Interviewer: The target is an Arc-like DNA binding domain-containing protein from Pseudomonas: MNVVTNPIALAALNRALSAARTGPAPRPRYSSRTADKFVIRGYSELFEELGGIGQHQGRSKNSEMVAAILEALSGNMRMKSVIMALRAYLGHDLADKVLAEVPDFILAECKVTDQFVIRLPPSVRDTIREGVSSAISAKGASVRTMNQWVLNALEQWVNLQRQQYALTTAAIAIDQTVFITAENH

The starting design is a 91-residue minibinder: DNEIIANVAFKLLKGMKESRLTKTPAEFANDFAKKFGLSDETKEVIKQIFEFYNAVADEKTSPEGKEAYQFAINQLLRDLYDLLKKDLFLN

Structure prediction before any mutation:
């Protein structure tokens, strides 16, 4: 019975703690100064939010931005599916109440301009470039530049992450409240 | 498609609540995966979600630990989408 702690739970905890303690890892060098670069002209506030999200999940800021862009290219289907399941579990009244308390990240309120150079394998970069080019060329697209499309994708990712976290917190809290109620007569 | 996957994930959340005190994570994951015809890879993820769900609910888990487990659950629920998509719609 050396299993006082669950190894899988310990591994998840170690990932989270490691991300919190580890500064930006030295990135593997990709020698492609021209082919592997993906410059995003945005805002420090946005990049800090993405960095914080990445740290909680054991990912670098660079990796978090890549994930956000790829998710947006798929219509955020994974995140929307999880949120849909959580809303069904909580019921629409409580879920709406929870989400009303979640502060929005608003790209238009950012003040400090900044740049971030995303580095990624050529195949992933090509997928992103093709996908974003298609999205900004689509019917009725209101966003016509790759940079603005990416900024919108990052903004949406921050807000979806906040929503998922809040809904999960509420789901756990409901379970605890039910136990308290069941103990009372 | 997305609605179907969300419905299975909803049933997972509900099943974990109902089974937390009566089944081990392995028992729940086996039963759930068998019910929906899910792969061994998906079963392992479900087992991990249930383990972390129990850890968050444990009064002895520190506030920092609960936060870490909750982030892990959130990531695993997103990973589950891809696995369910594969299991339910791709053979």
């Amino acid at each position: 019975m050396n299993v006082v702690t669950n190894p899988i739970a310990l591994a998840a905890l170690n990932r989270a703690l490691s991300a919190a303690r580890t500064g930006p890892a030295p990135r593997p060098r990709y020698s492609s100064r021209t082919a592997d670069k993906f410059v995003i002209r945005g805002y420090s506030e946005l990049f800090e939010e993405l960095g914080g999200i990445g740290q909680h999940q054991g990912r670098s800021k660079n990796s978090e931005m890549v994930a956000a862009i790829l998710e947006a290219l798929s219509g955020n289907m994974r995140m929307k599916s999880v949120i849909m399941a959580l809303r069904a579990y909580l019921g629409h009244d409580l879920a709406d109440k929870v989400l009303a308390e979640v502060p929005d990240f608003i790209l238009a309120e950012c003040k400090v301009t900044d740049q971030f150079v995303i580095r990624l394998p050529p195949s992933v970069r090509d997928t992103i470039r093709e996908g974003v080019s298609s999205a900004i060329s689509a019917k009725g697209a209101s966003v016509r530049t790759m940079n603005q499309w990416v900024l919108n994708a990052l903004e949406q990712w921050v807000n979806l992450q906040r929503q998922q976290y809040a809904l999960t917190t509420a789901a756990i809290a409901i379970d605890q409240t039910v136990f308290i109620t069941a103990e009372n007569h | 498609d997305n609605e179907i996957i969300a419905n299975v994930a909803f049933k997972l959340l509900k099943g974990m609540k109902e089974s937390r005190l009566t089944k081990t994570p392995a028992e729940f994951a086996n039963d759930f995966a068998k019910k929906f015809g899910l792969s061994d890879e998906t079963k392992e993820v479900i087992k991990q979600i249930f383990e972390f769900y129990n850890a968050v609910a444990d009064e002895k888990t520190s506030p920092e630990g609960k936060e870490a487990y909750q982030f892990a659950i959130n990531q695993l629920l997103r990973d589950l989408y891809d696995l369910l998509k594969k299991d339910l719609f791709l053979n």

Where do they meet?

Designer: Mostly along the target's helices. The binder's first helix lies against target M77, M84, A85 and Y89, and its third reaches target I172 and D175. Its fourth spans target H56 and Q57, the stretch from M77 to V82, and Q164 to I172. Every structure and outcome here is computed, with nothing measured in an assay.

Interviewer: The start is our running best. Is the Y81->N candidate a stronger binder?

Designer: No, it is predicted to be weaker. Y81, on the binder's fourth helix, rests against target M77, R78 and S81. Asparagine still touches R78 and forms a hydrogen bond to S81, but loses M77. The new bond apparently cannot make up for the broad surface of the ring.

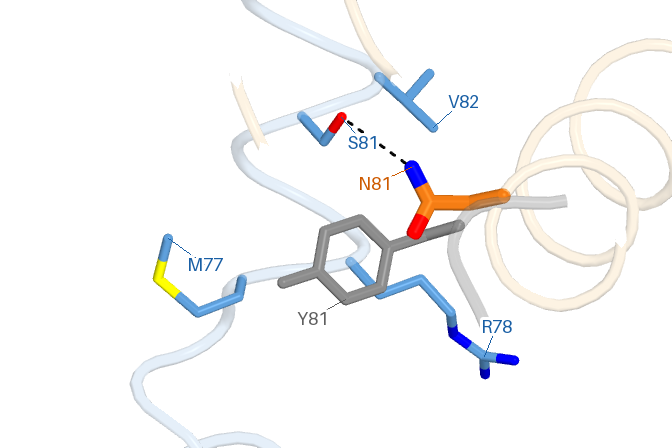
Y81->N with target M77, R78, S81 and V82, showing the old side chain in gray, the new in orange and target residues in blue. Throughout, dashed lines are the polar contacts of just the one model drawn; a bond that most other predictions lack is treated as absent in the text.

Interviewer: Is the A72->I candidate worse at binding than the running best?

Designer: Yes, it is predicted to be worse. Binder A72, also on the fourth helix, only grazes target A12. With isoleucine the pose shifts, and the side chain brushes target H56 instead. That suggests there is little room for a bulky, branched residue in the original arrangement.

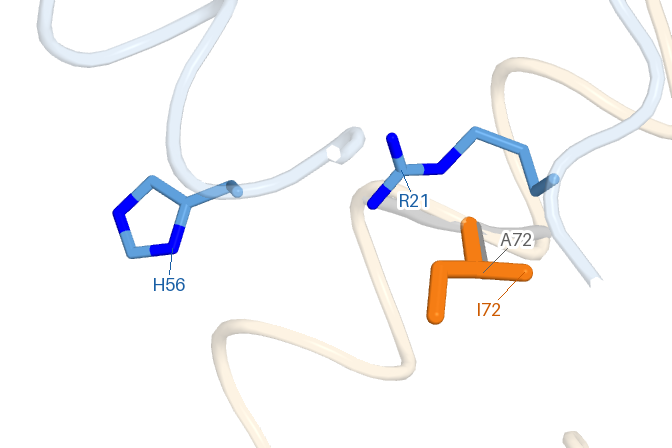
A72->I with target R21 and H56, the old binder laid onto the new pose.

Interviewer: If the Y81->R candidate were made, would it lose grip on the target?

Designer: Yes, its grip is expected to loosen greatly. Tyrosine sits against target M77, R78 and S81, whereas the arginine candidate cannot be placed reliably. A positive charge beside target R78 could be the trouble, but there are no dependable contacts to confirm it.

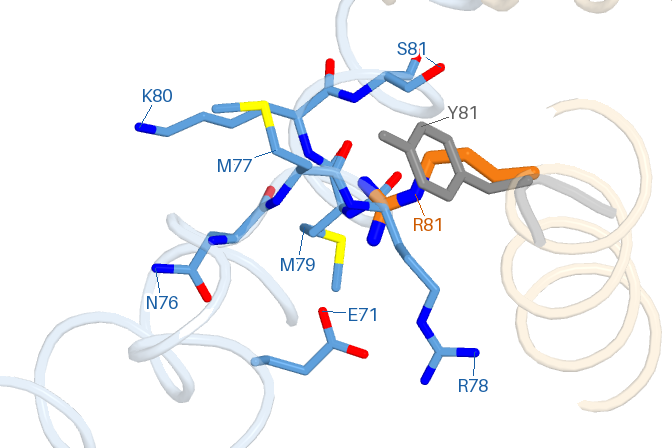
Y81->R laid onto the earlier design's pose, with target residues including M77, R78 and S81.

Interviewer: Does Y81->D bring about stronger binding?

Designer: No, predicted binding weakens sharply, and again the pose is uncertain. Since both charges fare badly and neutral asparagine also loses, the likeliest common cause is removal of the aromatic ring from target M77, R78 and S81. The binder keeps Y81.

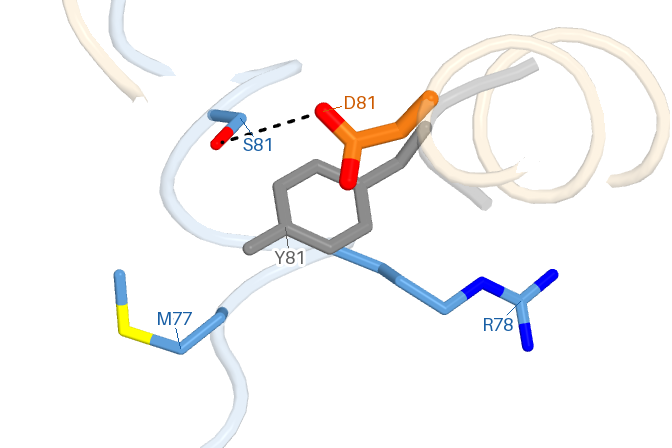
Y81->D with target M77, R78 and S81.

Interviewer: Is the A72->G candidate a stronger binder than the running best?

Designer: Yes, stronger in the prediction, and it becomes the running best. Glycine gives up alanine's faint touch on target A12 and has no stable contact itself, while binder V56 gains a backbone hydrogen bond to target Q176. Glycine usually costs a helix some stability, but taken with the isoleucine result, this suggests that less bulk here lets the surfaces settle together.

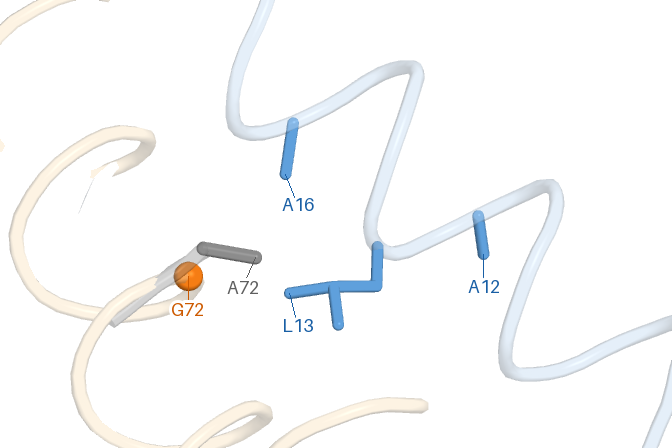
A72->G with target A12, L13 and A16.

Interviewer: On that background, is G65->D worse at binding?

Designer: No, it is predicted to be better, and the replacement is carried forward. Neither glycine nor aspartate at this fourth-helix position holds a consistent contact in this comparison, and the backbone bond from binder V56 to target Q176 disappears. The contacts do not explain the gain.

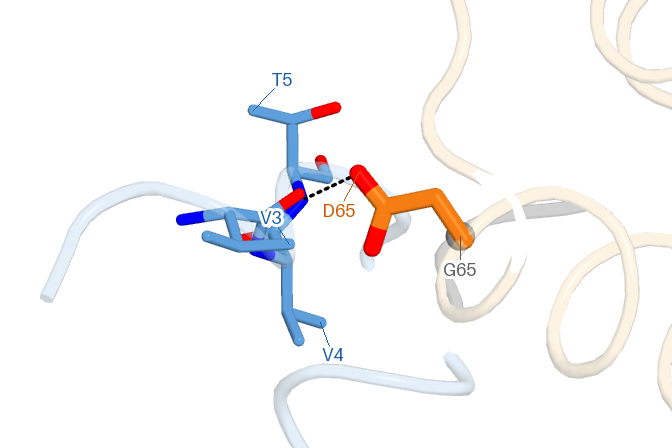
G65->D with target V3, V4 and T5.

Interviewer: Would A57->L loosen the binder's grip?

Designer: No, the modelled grip tightens, making this the running best. Binder A57, on the third helix, touches only target Q176. Leucine reaches target D175 and F179 as well, and makes a backbone hydrogen bond to Q176. Elsewhere, binder K17 picks up target V178, while binder Y53 loses target I172. The longer nonpolar side chain probably helps by covering surface that alanine cannot reach, including the F179 ring.

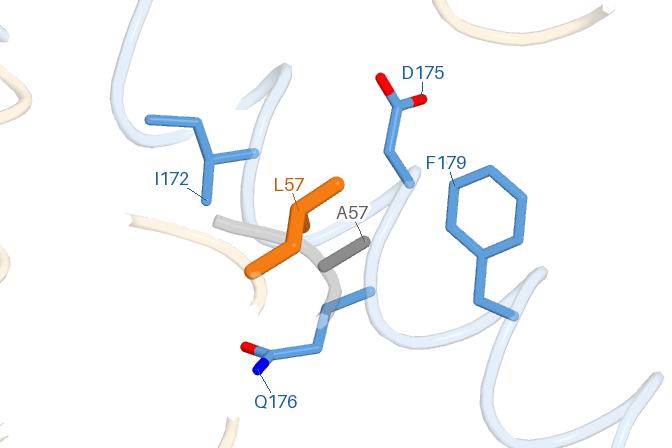
A57->L with target I172, D175, Q176 and F179.

Interviewer: Does Q75->Y strengthen binding?

Designer: No, computed binding roughly matches the running best, so Q75 stays. This fourth-helix glutamine hydrogen-bonds to target R59. Tyrosine instead leans on target A16 and L17, and binder Y69 loses touch with target I8. Exchanging a polar bond for nonpolar contact looks like an even trade.

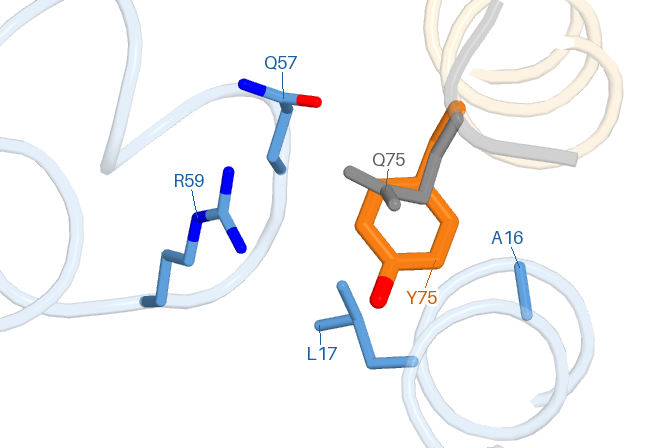
Q75->Y with target A16, L17, Q57 and R59.

Interviewer: Is the E64->Y candidate a stronger binder?

Designer: No, it is predicted to be about equivalent and is not kept. At this position on the binder's fourth helix, neither glutamate nor tyrosine engages the target steadily. An aromatic ring presumably adds little without a surface to lie against.

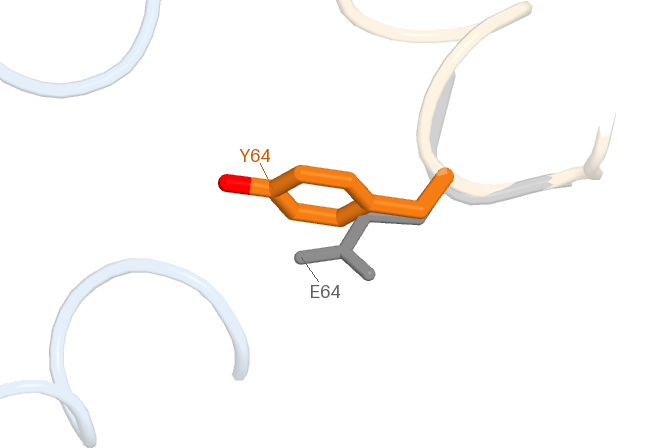
E64->Y, the old binder laid onto the new pose, with no target residue close enough to draw.

Interviewer: Is Y53->N worse at binding than the running best?

Designer: Yes, far worse in the prediction. Y53, on the binder's third helix, both lies against target D175 and hydrogen-bonds to it. Asparagine only skims target I172 and D175. Binder K17 also loses its contact and salt bridge with D175, and binder L57 comes away from target F179. Asparagine can donate a hydrogen bond but seems too short here, and the tyrosine may support the surrounding contacts too. Y53 stays.

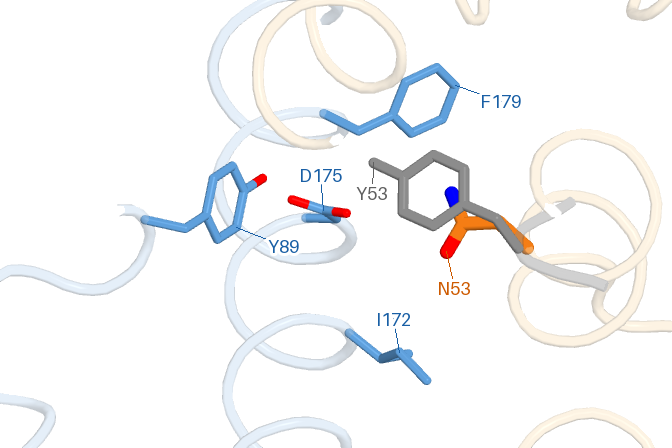
Y53->N with target Y89, I172, D175 and F179.

Interviewer: If E64->R were made, would it lose grip?

Designer: No, its expected grip stays about the same, and E64 remains. Arginine, like glutamate, finds no lasting partner on the target. Negative, aromatic and positive side chains all fare alike, as one would expect of a position outside the interface.

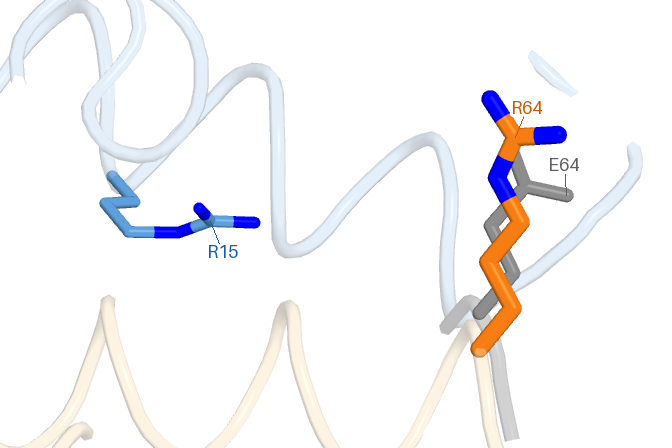
E64->R with target R15.

Interviewer: Does K17->R bring about stronger binding?

Designer: No, predicted binding is about level, so lysine stays. K17, on the binder's first helix, touches target D175 and V178 and forms a salt bridge with D175. Arginine keeps the bridge and trades V178 for contact and a hydrogen bond with target Y89, while binder Y69 loses target I8. The preserved charge pair may be why so little changes.

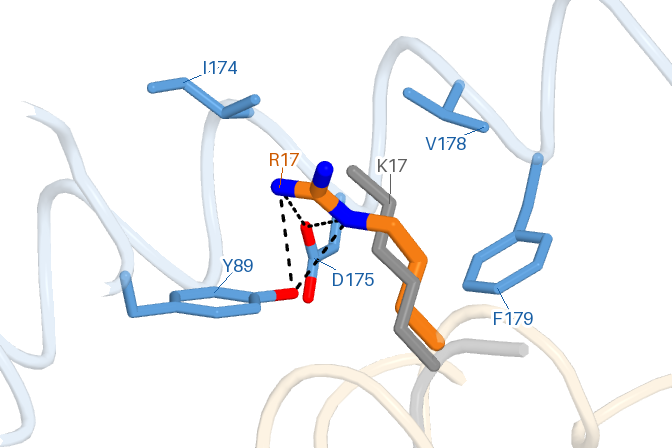
K17->R with target Y89, I174, D175, V178 and F179.

Interviewer: Is the Q70->I candidate a stronger binder than the running best?

Designer: Yes, it is modelled as stronger and is carried forward. Binder Q70, on the fourth helix, touches target Y165, T168, T169 and I172, with hydrogen bonds to T169 and the Y165 backbone. Isoleucine gives up those bonds and I172 but keeps the other contacts. Binder Y53 regains target I172, although binder L13 loses target L86 and binder R78 comes close to the target's own R78.

A plausible reading is that the target's tyrosine ring and threonine methyl groups suit a nonpolar neighbour. Glutamine must shed water to sit there, so its hydrogen bonds may bring little net benefit.

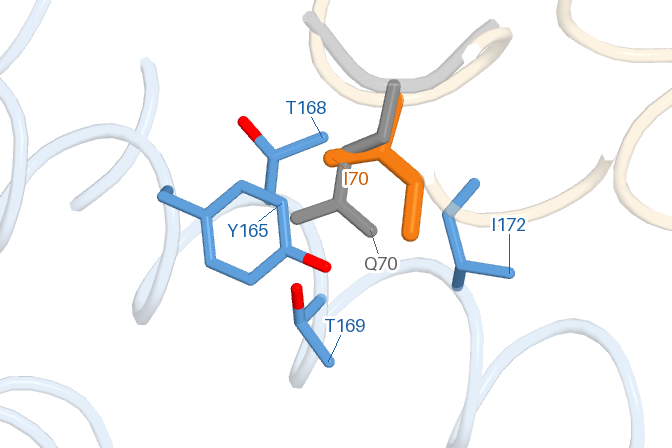
Q70->I with target Y165, T168, T169 and I172.

Interviewer: Is Q48->F worse at binding?

Designer: No, it is computed to be about equivalent, and Q48 stays. On the binder's third helix, glutamine touches target L17. Phenylalanine meets target R15 instead, and binder F52 gains target A12. The ring seems to move contact around without improving the fit.

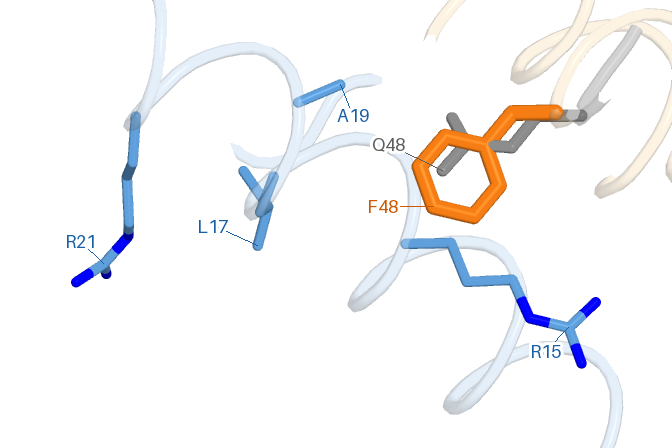
Q48->F with target R15, L17, A19 and R21.

Interviewer: Would the N2->Q candidate lose grip on the target?

Designer: No, its predicted grip is much the same. N2, at the start of the binder's first helix, touches target M77, hydrogen-bonds to that residue's backbone and makes a backbone hydrogen bond to target S81. Glutamine preserves all this and adds contact with S81, while contacts elsewhere come and go. Either amide appears to do the job, and N2 stays.

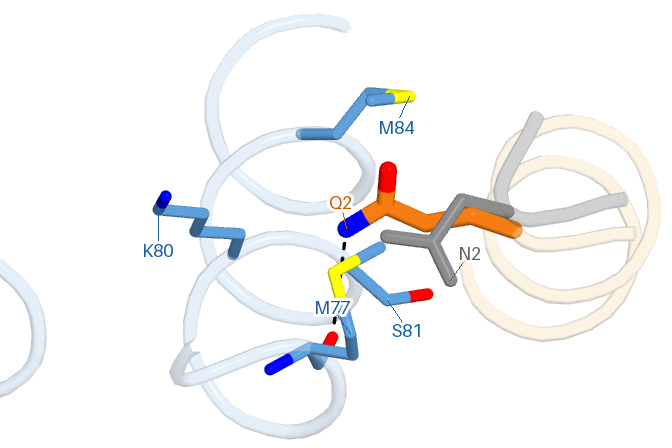
N2->Q with target M77, K80, S81 and M84.

Interviewer: Does K17->W give stronger binding than the running best?

Designer: No, modelled binding weakens. In the running best, the lysine lies along target Y89, D175, V178 and F179, with its salt bridge to D175. Tryptophan touches only D175 and V178 and cannot form the bridge. The pose shifts, binder N2 loses its hydrogen bonds, and binder L57 leaves target F179. New contacts from binder L13 and L77 to target L86 and V82 evidently do not compensate. Since arginine is tolerated, the lost charge is a likely cause, though bulk may contribute. K17 stays.

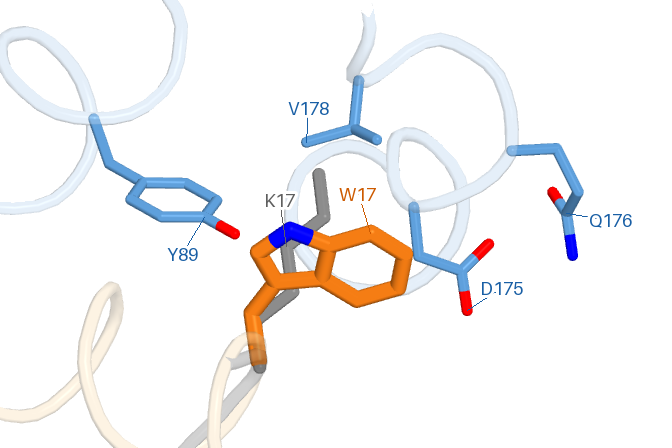
K17->W with target Y89, D175, Q176 and V178, the old binder laid onto the new pose.

Interviewer: Is the D79->E candidate a stronger binder?

Designer: No, about equivalent by prediction, so D79 stays. This aspartate on the binder's fourth helix touches target R21 and forms a salt bridge with it. The longer glutamate pairs with target R15 instead, and binder F52 gains target I8 and A12. One arginine partner seems about as useful as the other.

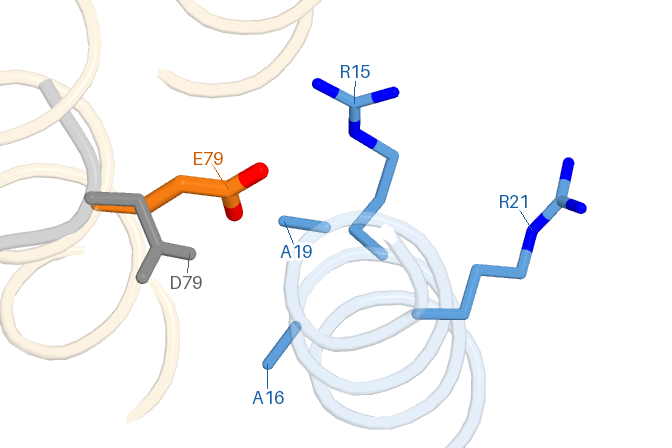
D79->E with target R15, A16, A19 and R21.

Interviewer: Which design is best overall?

Designer: The one carrying A72->G, G65->D, A57->L and Q70->I. It is predicted to bind far better than the start, and its interface is modelled with confidence.

Its sequence is: DNEIIANVAFKLLKGMKESRLTKTPAEFANDFAKKFGLSDETKEVIKQIFEFYNAVLDEKTSPEDKEAYIFGINQLLRDLYDLLKKDLFLN

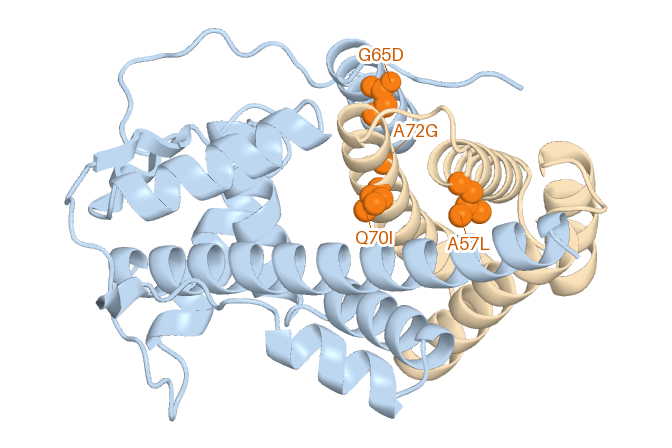
The whole final complex, with the target pale blue, the binder pale orange and the side chains that differ from the start as orange spheres.

Interviewer: What does this target want from a binder?

Designer: The predictions favor tyrosine at binder positions 81 and 53, the first against target M77, R78 and S81, the second hydrogen-bonded to target D175. Around D175 and F179, they also favor a long, positive side chain at binder position 17, either lysine or arginine, and leucine over alanine at 57. Nonpolar isoleucine is preferred to glutamine at binder position 70, facing target Y165, T168 and T169. Position 72 does best with glycine. Aspartate is favored at 65 and touches target T5 in the final model, though the reason for its benefit is unclear.

That model also places binder F10 against target A85, A88 and Y89, hydrogen-bonds binder N74 and R78 to target Q164, and pairs binder D82 with target R78, but no replacement tests their worth. Binder positions 2, 48, 64, 75 and 79 tolerate the alternatives tried without a clear gain. The predictions argue against bulk at 72, tryptophan in place of the charge at 17, asparagine at 53, and a small polar or charged residue in place of the ring at 81.